# Side-chain changes in a minibinder against Blc

The target is the outer membrane lipoprotein Blc from Methylocystis.

Target sequence: MHYRQGFFALMTCMATLASSNSAVAQGVKPIDPSRFYKGVWLEVARRPMWITDGCVVGTTQYTRGAQPNEVRVRDACRKAGPSGAETVLEGVAEILDPGVNRKLEVQYNPLLRVRYDIVDYAKDYSWFIGISSTLDNLFIYTRRPPTKDRLRALVNRARGLGYDTSTLEFPWGPAN

Starting binder sequence: SAEEEFSKYSKEEMKIEMLELIDELSQIIPKIISGTASPSDRRMAKILLTSILIGYKVYKKKP

Backbone model:
Amino acid sequence: MHYRQGFFALMTCMATLASSNSAVAQGVKPIDPSRFYKGVWLEVARRPMWITDGCVVGTTQYTRGAQPNEVRVRDACRKAGPSGAETVLEGVAEILDPGVNRKLEVQYNPLLRVRYDIVDYAKDYSWFIGISSTLDNLFIYTRRPPTKDRLRALVNRARGLGYDTSTLEFPWGPAN
Amino acid sequence: SAEEEFSKYSKEEMKIEMLELIDELSQIIPKIISGTASPSDRRMAKILLTSILIGYKVYKKKP
Repeated sequence: MHYRQGFFALMTCMATLASSNSAVAQGVKPIDPSRFYKGVWLEVARRPMWITDGCVVGTTQYTRGAQPNEVRVRDACRKAGPSGAETVLEGVAEILDPGVNRKLEVQYNPLLRVRYDIVDYAKDYSWFIGISSTLDNLFIYTRRPPTKDRLRALVNRARGLGYDTSTLEFPWGPAN
Repeated sequence: SAEEEFSKYSKEEMKIEMLELIDELSQIIPKIISGTASPSDRRMAKILLTSILIGYKVYKKKP
């Protein structure tokens, strides 16, 4: 079986930041998994990682699995430009906090599990901000390509939550 | 535990999966040495090394 690990288009996790005294964690409505963990999300911002070097038009596709808390994850992007060959990483995830549905653990390899937290999201599920405290990652996802102003607002929102946005890459185009 | 999690895989499956993690780690190491690794790259390298070492302990015990 050939290696396809380490893809970090979102989805999953966490907050030592949310755990300190974040009003976001206390007041955030539970995620509806039938709306959120379904379909395609566009990776419009991410921190750099080796596996996504030069990769553009990143996406994460969620499909519900056979078990209630199971989510199939298909992460994809293109390294030779937006018309280049698709690079794909697949994993099986578990929602760790059923009823709240903000914590996801993705298994990309039997020996490798990565946790992700949804730290903020739109009430209409048009965007979300995710992290991995394990990997010190930050991601921003949208359902549709945002305007530059909308992307800038989402980056500012992530910064307002306490995350460093200075190294963010924009696989669907820059905020400015 | 990690050891309980890994017990359900054959020795050959464990070997294949560990070799995949070793290949991933080998792609990160040059970036660490050259100073171009991101903080996420460095965290992943530590996780990969730990997973490989724990996996090897289980691998050695398999028939």

All structures and effects on binding described here are computed by a structure prediction model, and none has been measured in a laboratory.

## Step 1: K31R

Each step alters the template, meaning the best design so far. What happens when the starting binder's K31, in helix 2, becomes arginine?

Prediction: Predicted affinity rises, and K31R joins the template. Lysine and arginine both lie against target W50 and form a salt bridge with target D53. Arginine's flat, charged end may suit a site beside an aromatic ring, but the contacts themselves do not explain the gain.

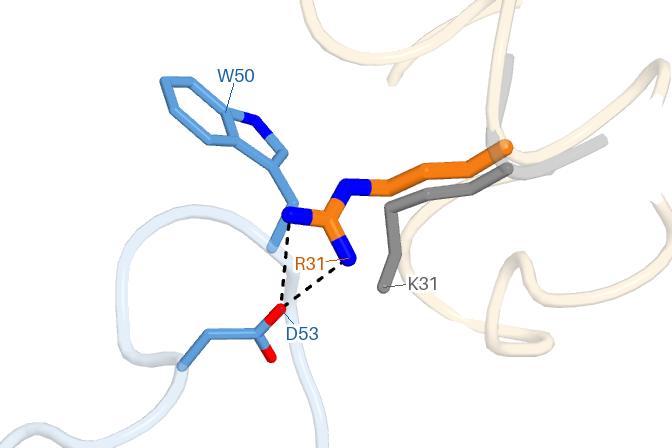
K31R beside target W50 and D53, with the old side chain in gray, the new one in orange and target residues in blue. Dashes in these pictures mark polar contacts in a single prediction; a bond that most other predictions lack is treated as absent in the text.

## Step 2: E20G

How does the binder fare with glycine in place of E20 in helix 2?

Prediction: It is a far poorer predicted binder, so E20 stays. The glutamate's hydrogen bond to target N109 disappears, as does the backbone hydrogen bond between binder E17 and that residue. Binder Q27 and S51 stop resting against target W50 and L111, respectively, although binder M44 reaches W50. The lost bonds and glycine's tendency to loosen a helix could both contribute.

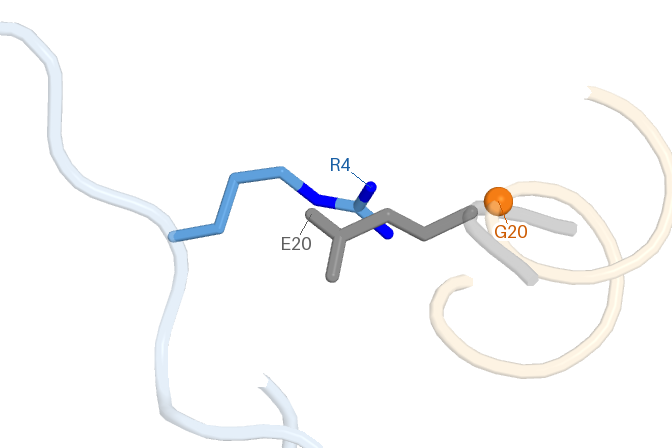
E20G with target R4, the old binder overlaid on the new pose.

## Step 3: D41Y

What follows from putting tyrosine at binder position 41, in helix 3?

Prediction: The change is predicted to be harmful and is dropped. Aspartate fits against target M49 and W50 and hydrogen-bonds to the W50 backbone, whereas tyrosine only leans on W50. Binder S38 loses target P48, whose backbone bonds to binder S40 instead, and binder R31 leaves W50. The ring is probably too bulky to sit so close to this target loop.

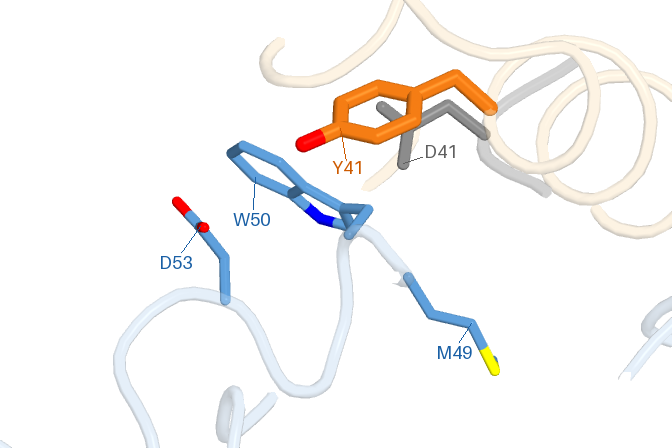
D41Y with target M49, W50 and D53, the old binder overlaid on the new pose.

## Step 4: I28V

Does trimming binder I28, in helix 2, to valine matter?

Prediction: Predicted affinity is about the same, and the template keeps I28. Either branched side chain meets target W50. Binder Q27 gives up its contact with that ring as binder M44 gains one, and binder F6 reaches target P110. Isoleucine's extra carbon seems dispensable.

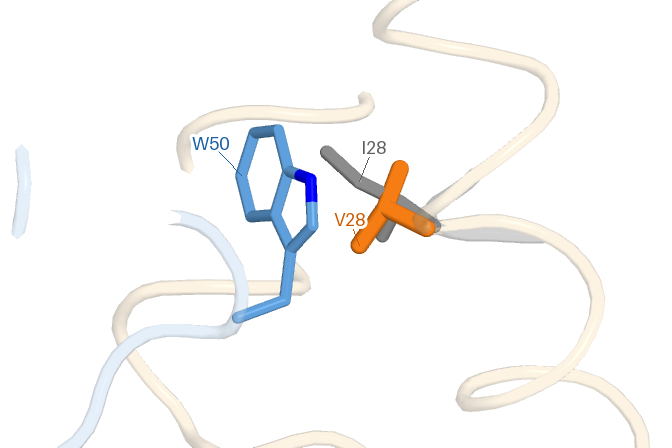
I28V next to target W50.

## Step 5: D41S

What is the effect of serine in place of the binder's helix 3 aspartate, D41?

Prediction: By the model, this variant is less likely to bind, and D41 remains. Serine preserves the hydrogen bond to the backbone of target W50 but no longer nestles against M49 and W50. Shifts elsewhere, including a new hydrogen bond from binder E24 to W50, do not compensate. Since both serine and tyrosine lose M49, aspartate's size, and perhaps its charge, appears to suit this loop.

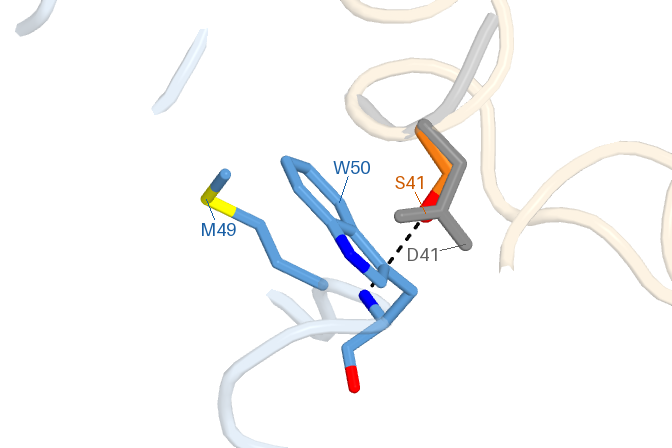
D41S alongside target M49 and W50.

## Step 6: L21W

Binder L21 lies midway along helix 2. How does tryptophan do there?

Prediction: Predicted affinity falls steeply, and the template is unchanged. Leucine sits among target N109, L111 and L112. With tryptophan, the model cannot place the binder reliably, so no new contacts can be described. A likely reason is that the large double ring does not fit the space leucine occupies.

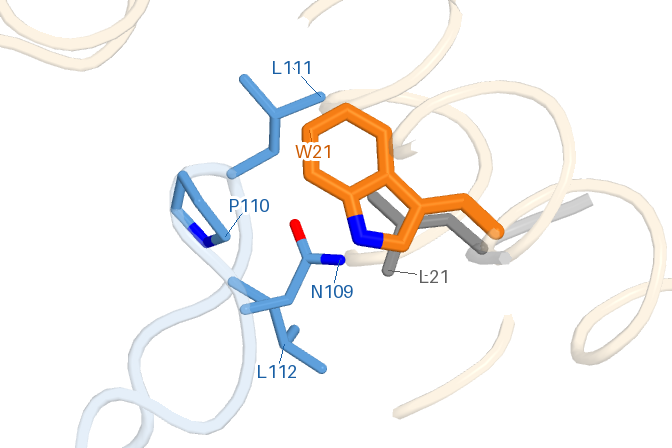
L21W overlaid on the earlier design's pose, with target N109, P110, L111 and L112.

## Step 7: E17S

What does exchanging binder E17 for serine in helix 2 do?

Prediction: The result is a better predicted binder, and E17S is carried forward with K31R. Serine gives up glutamate's side-chain hydrogen bond to target N109 but retains the backbone one. It still touches target P110 and now meets L111 too. A small, uncharged residue may let this largely nonpolar loop settle more snugly against the helix.

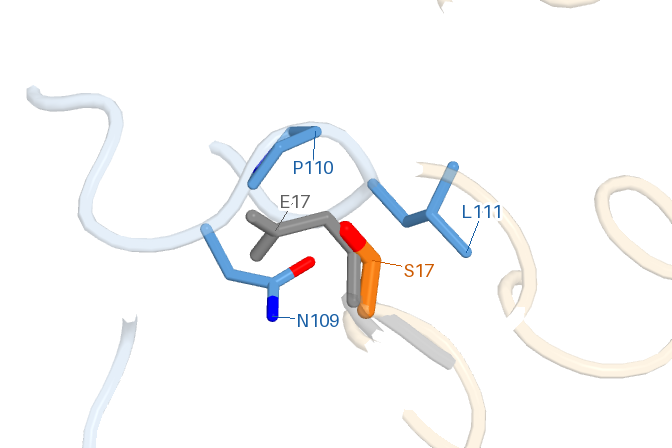
E17S with target N109, P110 and L111, the old binder overlaid on the new pose.

## Step 8: R31V

How does valine compare with arginine at binder position 31 in helix 2?

Prediction: The change is predicted to be harmless but offers no gain, so R31 stays. Valine still touches target W50, though it cannot form the salt bridge to target D53. Binder E24 and S38 also stop resting against target W50 and P48, respectively. The salt bridge therefore seems unnecessary in this template.

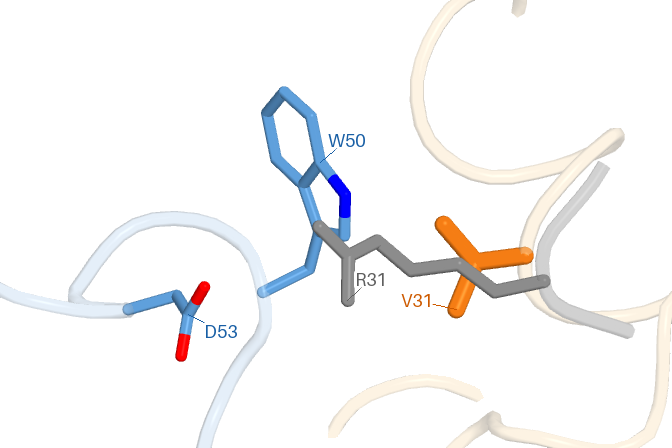
R31V near target W50 and D53.

## Step 9: Y9I

Binder Y9 is in the loop after helix 1. What if it becomes isoleucine?

Prediction: The design is much less likely to bind, by the model, and Y9 is retained. Tyrosine lies against target P110 and hydrogen-bonds to target Q107, while isoleucine only grazes target R113. The binder shifts, and its S40 and R43 lose hydrogen bonds to the target backbone at D136 and S133, respectively. Aromatic rings pair well with proline, and this pairing may help position the whole binder.

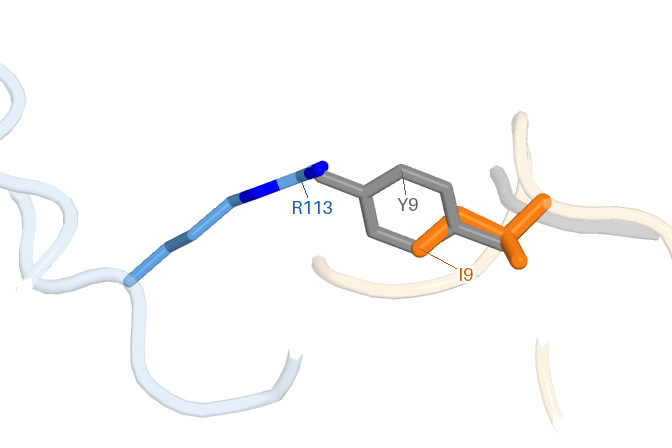
Y9I with target R113, the old binder overlaid on the new pose.

## Step 10: L21M

What comes of replacing binder L21, in helix 2, with methionine?

Prediction: Predicted affinity falls, so leucine stays. Methionine keeps target L111 but loses N109 and L112. Binder M18 also comes away from L111, and binder E24 and Q27 from target W50. Together with the tryptophan result, this suggests that the site needs leucine's compact, branched shape as well as its hydrophobicity.

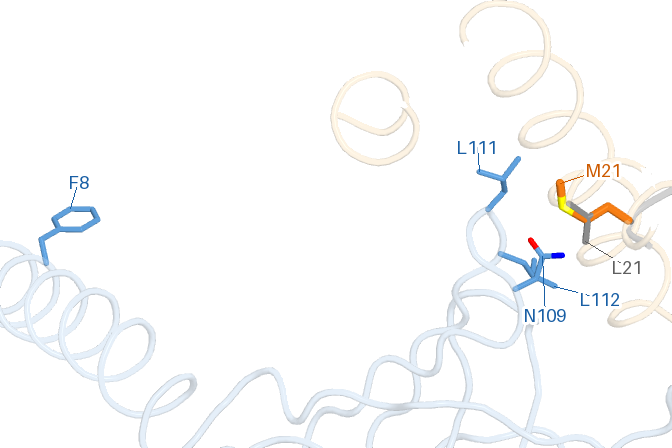
L21M among target F8, N109, L111 and L112.

## Step 11: E24M

How does the design respond to methionine in place of binder E24 in helix 2?

Prediction: The change is predicted to be helpful, and the template now carries E17S/E24M/K31R. Glutamate lies against target G6, F8 and W50, whereas methionine spans W50 and L112. Binder M44 also meets W50, and binder Q27 switches from leaning on W50 to hydrogen-bonding with it. A nonpolar chain plausibly suits the space between these hydrophobic target residues better than a charged one.

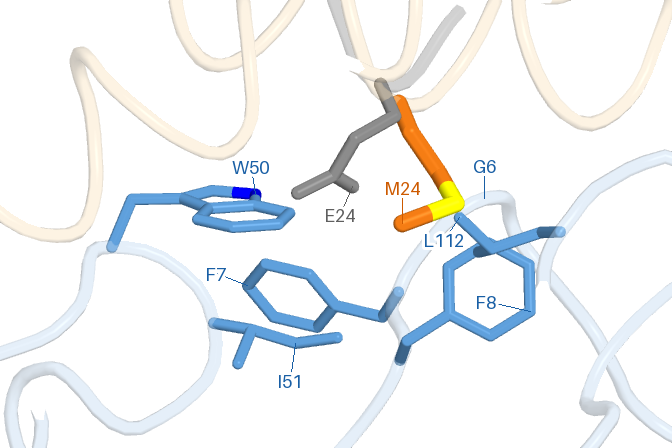
E24M with target G6, F7, F8, W50, I51 and L112.

## Step 12: I47Q

What happens when binder I47, in helix 3, becomes the polar glutamine?

Prediction: Predicted affinity holds roughly steady, and I47 remains. Isoleucine touches target T134. Glutamine instead rests against target L112 and hydrogen-bonds to the backbone of target R113, which appears to be an even trade.

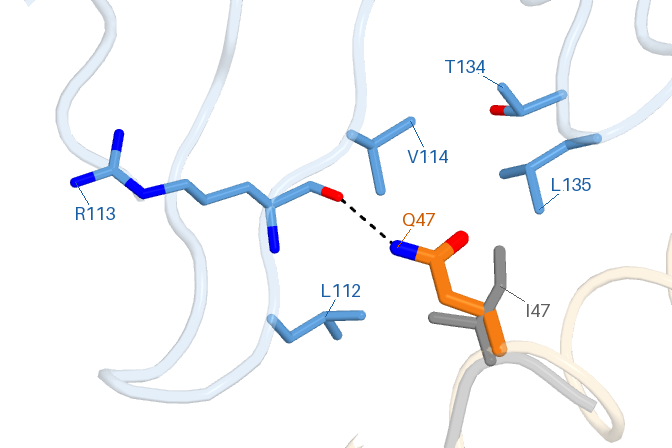
I47Q amid target L112, R113, V114, T134 and L135.

## Step 13: R43L

How does leucine perform in place of binder R43 in helix 3?

Prediction: The variant is about as likely to bind, by the model, and is not adopted. Arginine's hydrogen bonds to the backbone of target S133 and T134 vanish, but leucine maintains contact with target L135 and D136. Covering this surface may matter more than bonding to backbone groups that water can also satisfy.

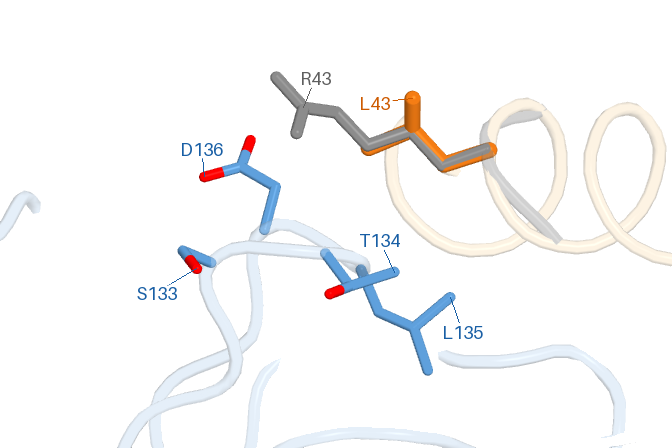
R43L beside target S133, T134, L135 and D136.

## Step 14: I28V

With S17 and M24 in the template, what does valine do at binder position 28 in helix 2?

Prediction: It is again predicted to be harmless, and I28 again stays. Valine takes over isoleucine's contact with target W50, and binder Q27 now lies against that ring as well. A similar result in two templates strengthens the inference that either side chain suffices.

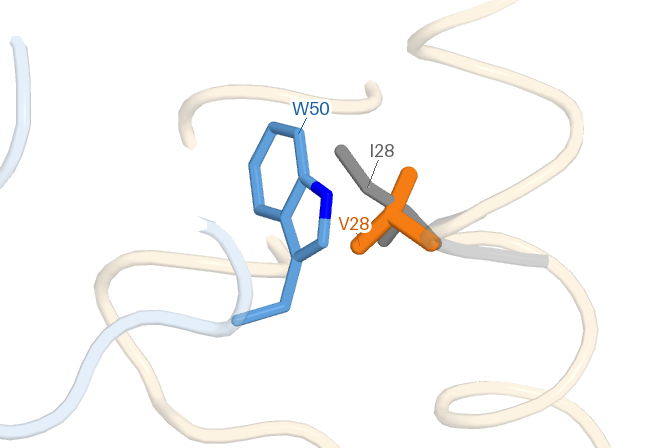
I28V shown with target W50.

## Step 15: M44L

Does swapping binder M44 for leucine in helix 3 make a difference?

Prediction: The two are comparable predicted binders, so the template keeps M44. Leucine retains methionine's contacts with target W50 and L135 and adds target M49. Binder Q27 settles against W50, while binder M24 loses target L112. This hydrophobic patch seems to accept either shape, with gains and losses perhaps cancelling.

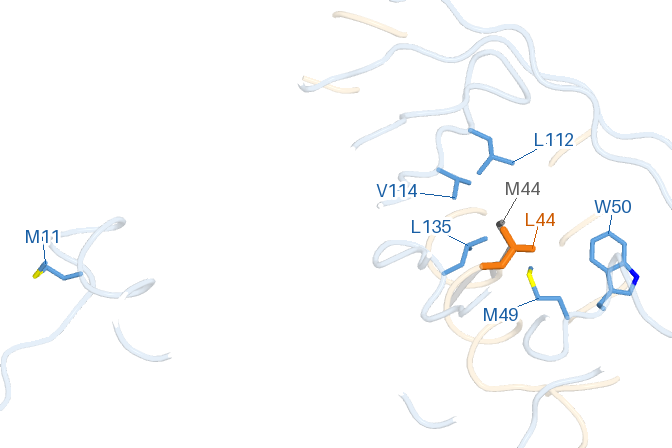
M44L among target M11, M49, W50, L112, V114 and L135.

## Step 16: Q27K

What results from a positively charged lysine at binder position 27 in helix 2?

Prediction: Predicted affinity hardly moves, and Q27 is retained. Glutamine hydrogen-bonds to target W50, which lysine only brushes. That bond probably contributes little, as is common for polar contacts that compete with water.

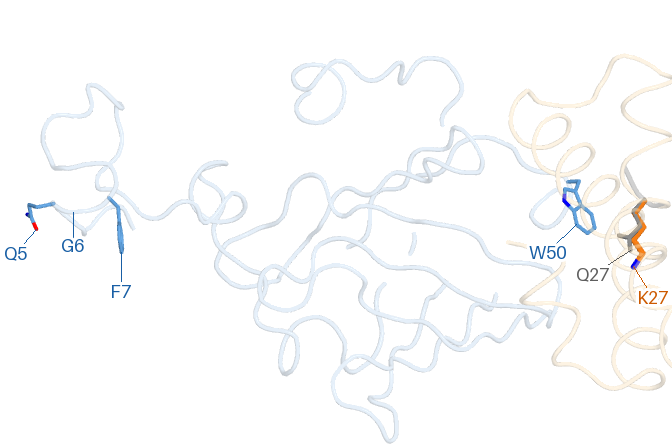
Q27K near target Q5, G6, F7 and W50.

## Step 17: L48I

How does the binder fare when L48, in helix 3, becomes its isomer isoleucine?

Prediction: The change is predicted to be neutral and is left out. Leucine touches target L112, while isoleucine, which branches closer to the backbone, has no consistent partner on the target. Binder M44 now reaches L112 and may make up the difference.

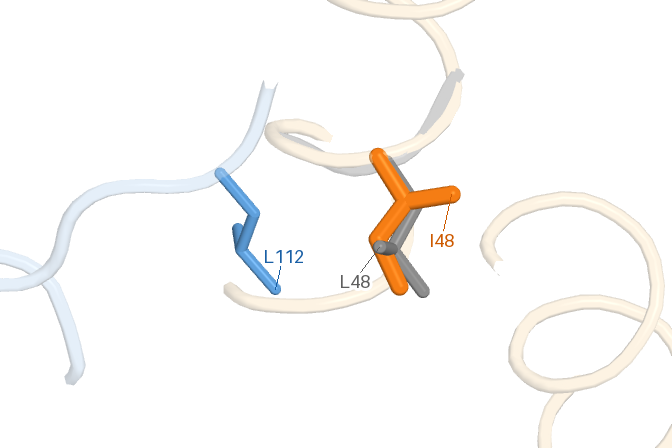
L48I shown with target L112.

## Step 18: Y9F

What is the effect of phenylalanine at the binder's loop position 9?

Prediction: Binding is about as likely as before, by the model, and Y9 stays. Without the hydroxyl, the hydrogen bond to target Q107 is gone, but the ring still lies against target P110. Set beside the large predicted loss with isoleucine, this points to the aromatic ring as the important feature.

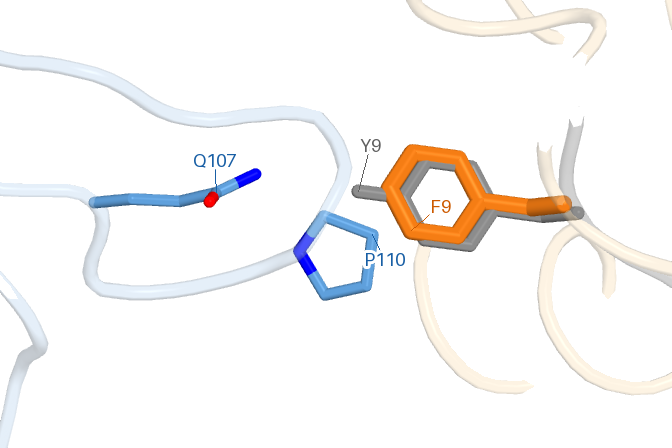
Y9F beside target Q107 and P110.

## Step 19: E5D

What happens if binder E5, in helix 1, is shortened to aspartate?

Prediction: Predicted affinity is essentially unchanged, and E5 remains. Glutamate lies along target R113 and forms a salt bridge with it. Aspartate has the same charge but makes no lasting contact, presumably for lack of reach, while elsewhere binder Q27 comes to rest on target W50. This salt bridge, too, appears dispensable.

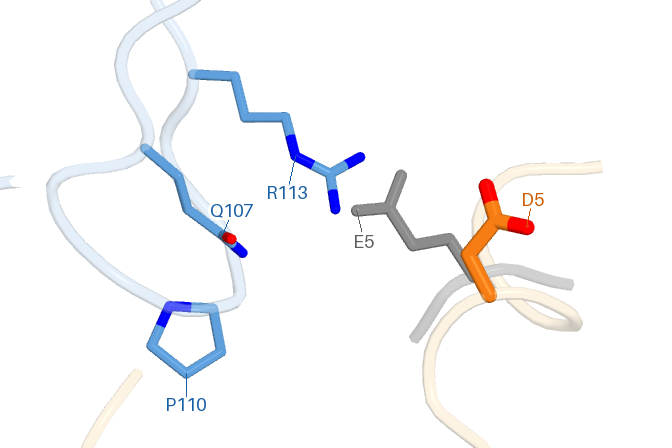
E5D with target Q107, P110 and R113.

## The design with E17S/E24M/K31R

The best design of the series carries E17S/E24M/K31R. It is a far better predicted binder than the starting design, and the model is confident about its interface.

Final binder sequence: SAEEEFSKYSKEEMKISMLELIDMLSQIIPRIISGTASPSDRRMAKILLTSILIGYKVYKKKP

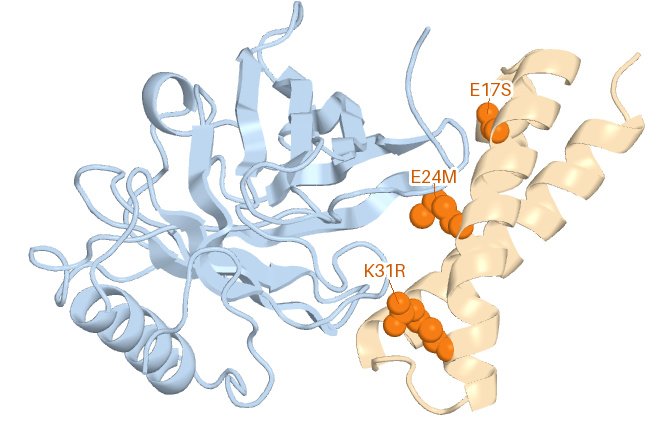
The whole final complex, with the target in pale blue, the binder in pale orange and the side chains of E17S/E24M/K31R as orange spheres.

## What this target wants from a binder

The predictions favor a close fit to two target loops, N109 to L112 and P48 to W50. Against the first, they favor an aromatic ring at binder position 9, a small serine at 17, glutamate over glycine at 20 and leucine at 21. Against the second, they favor aspartate at binder position 41, which combines close contact with a hydrogen bond to the target backbone. Between the loops, nonpolar methionine is preferred to glutamate at binder position 24. At binder position 31, arginine is preferred to lysine, although valine does about as well as arginine.

Binder positions 5, 27, 28, 43, 44, 47 and 48 each tolerate the one alternative tried, though combinations are untested. The salt bridges to target D53 and R113 each seem optional. The changes the predictions advise against are isoleucine at binder position 9, glycine at 20 and tryptophan at 21 above all, followed by methionine at 21 and tyrosine or serine at 41.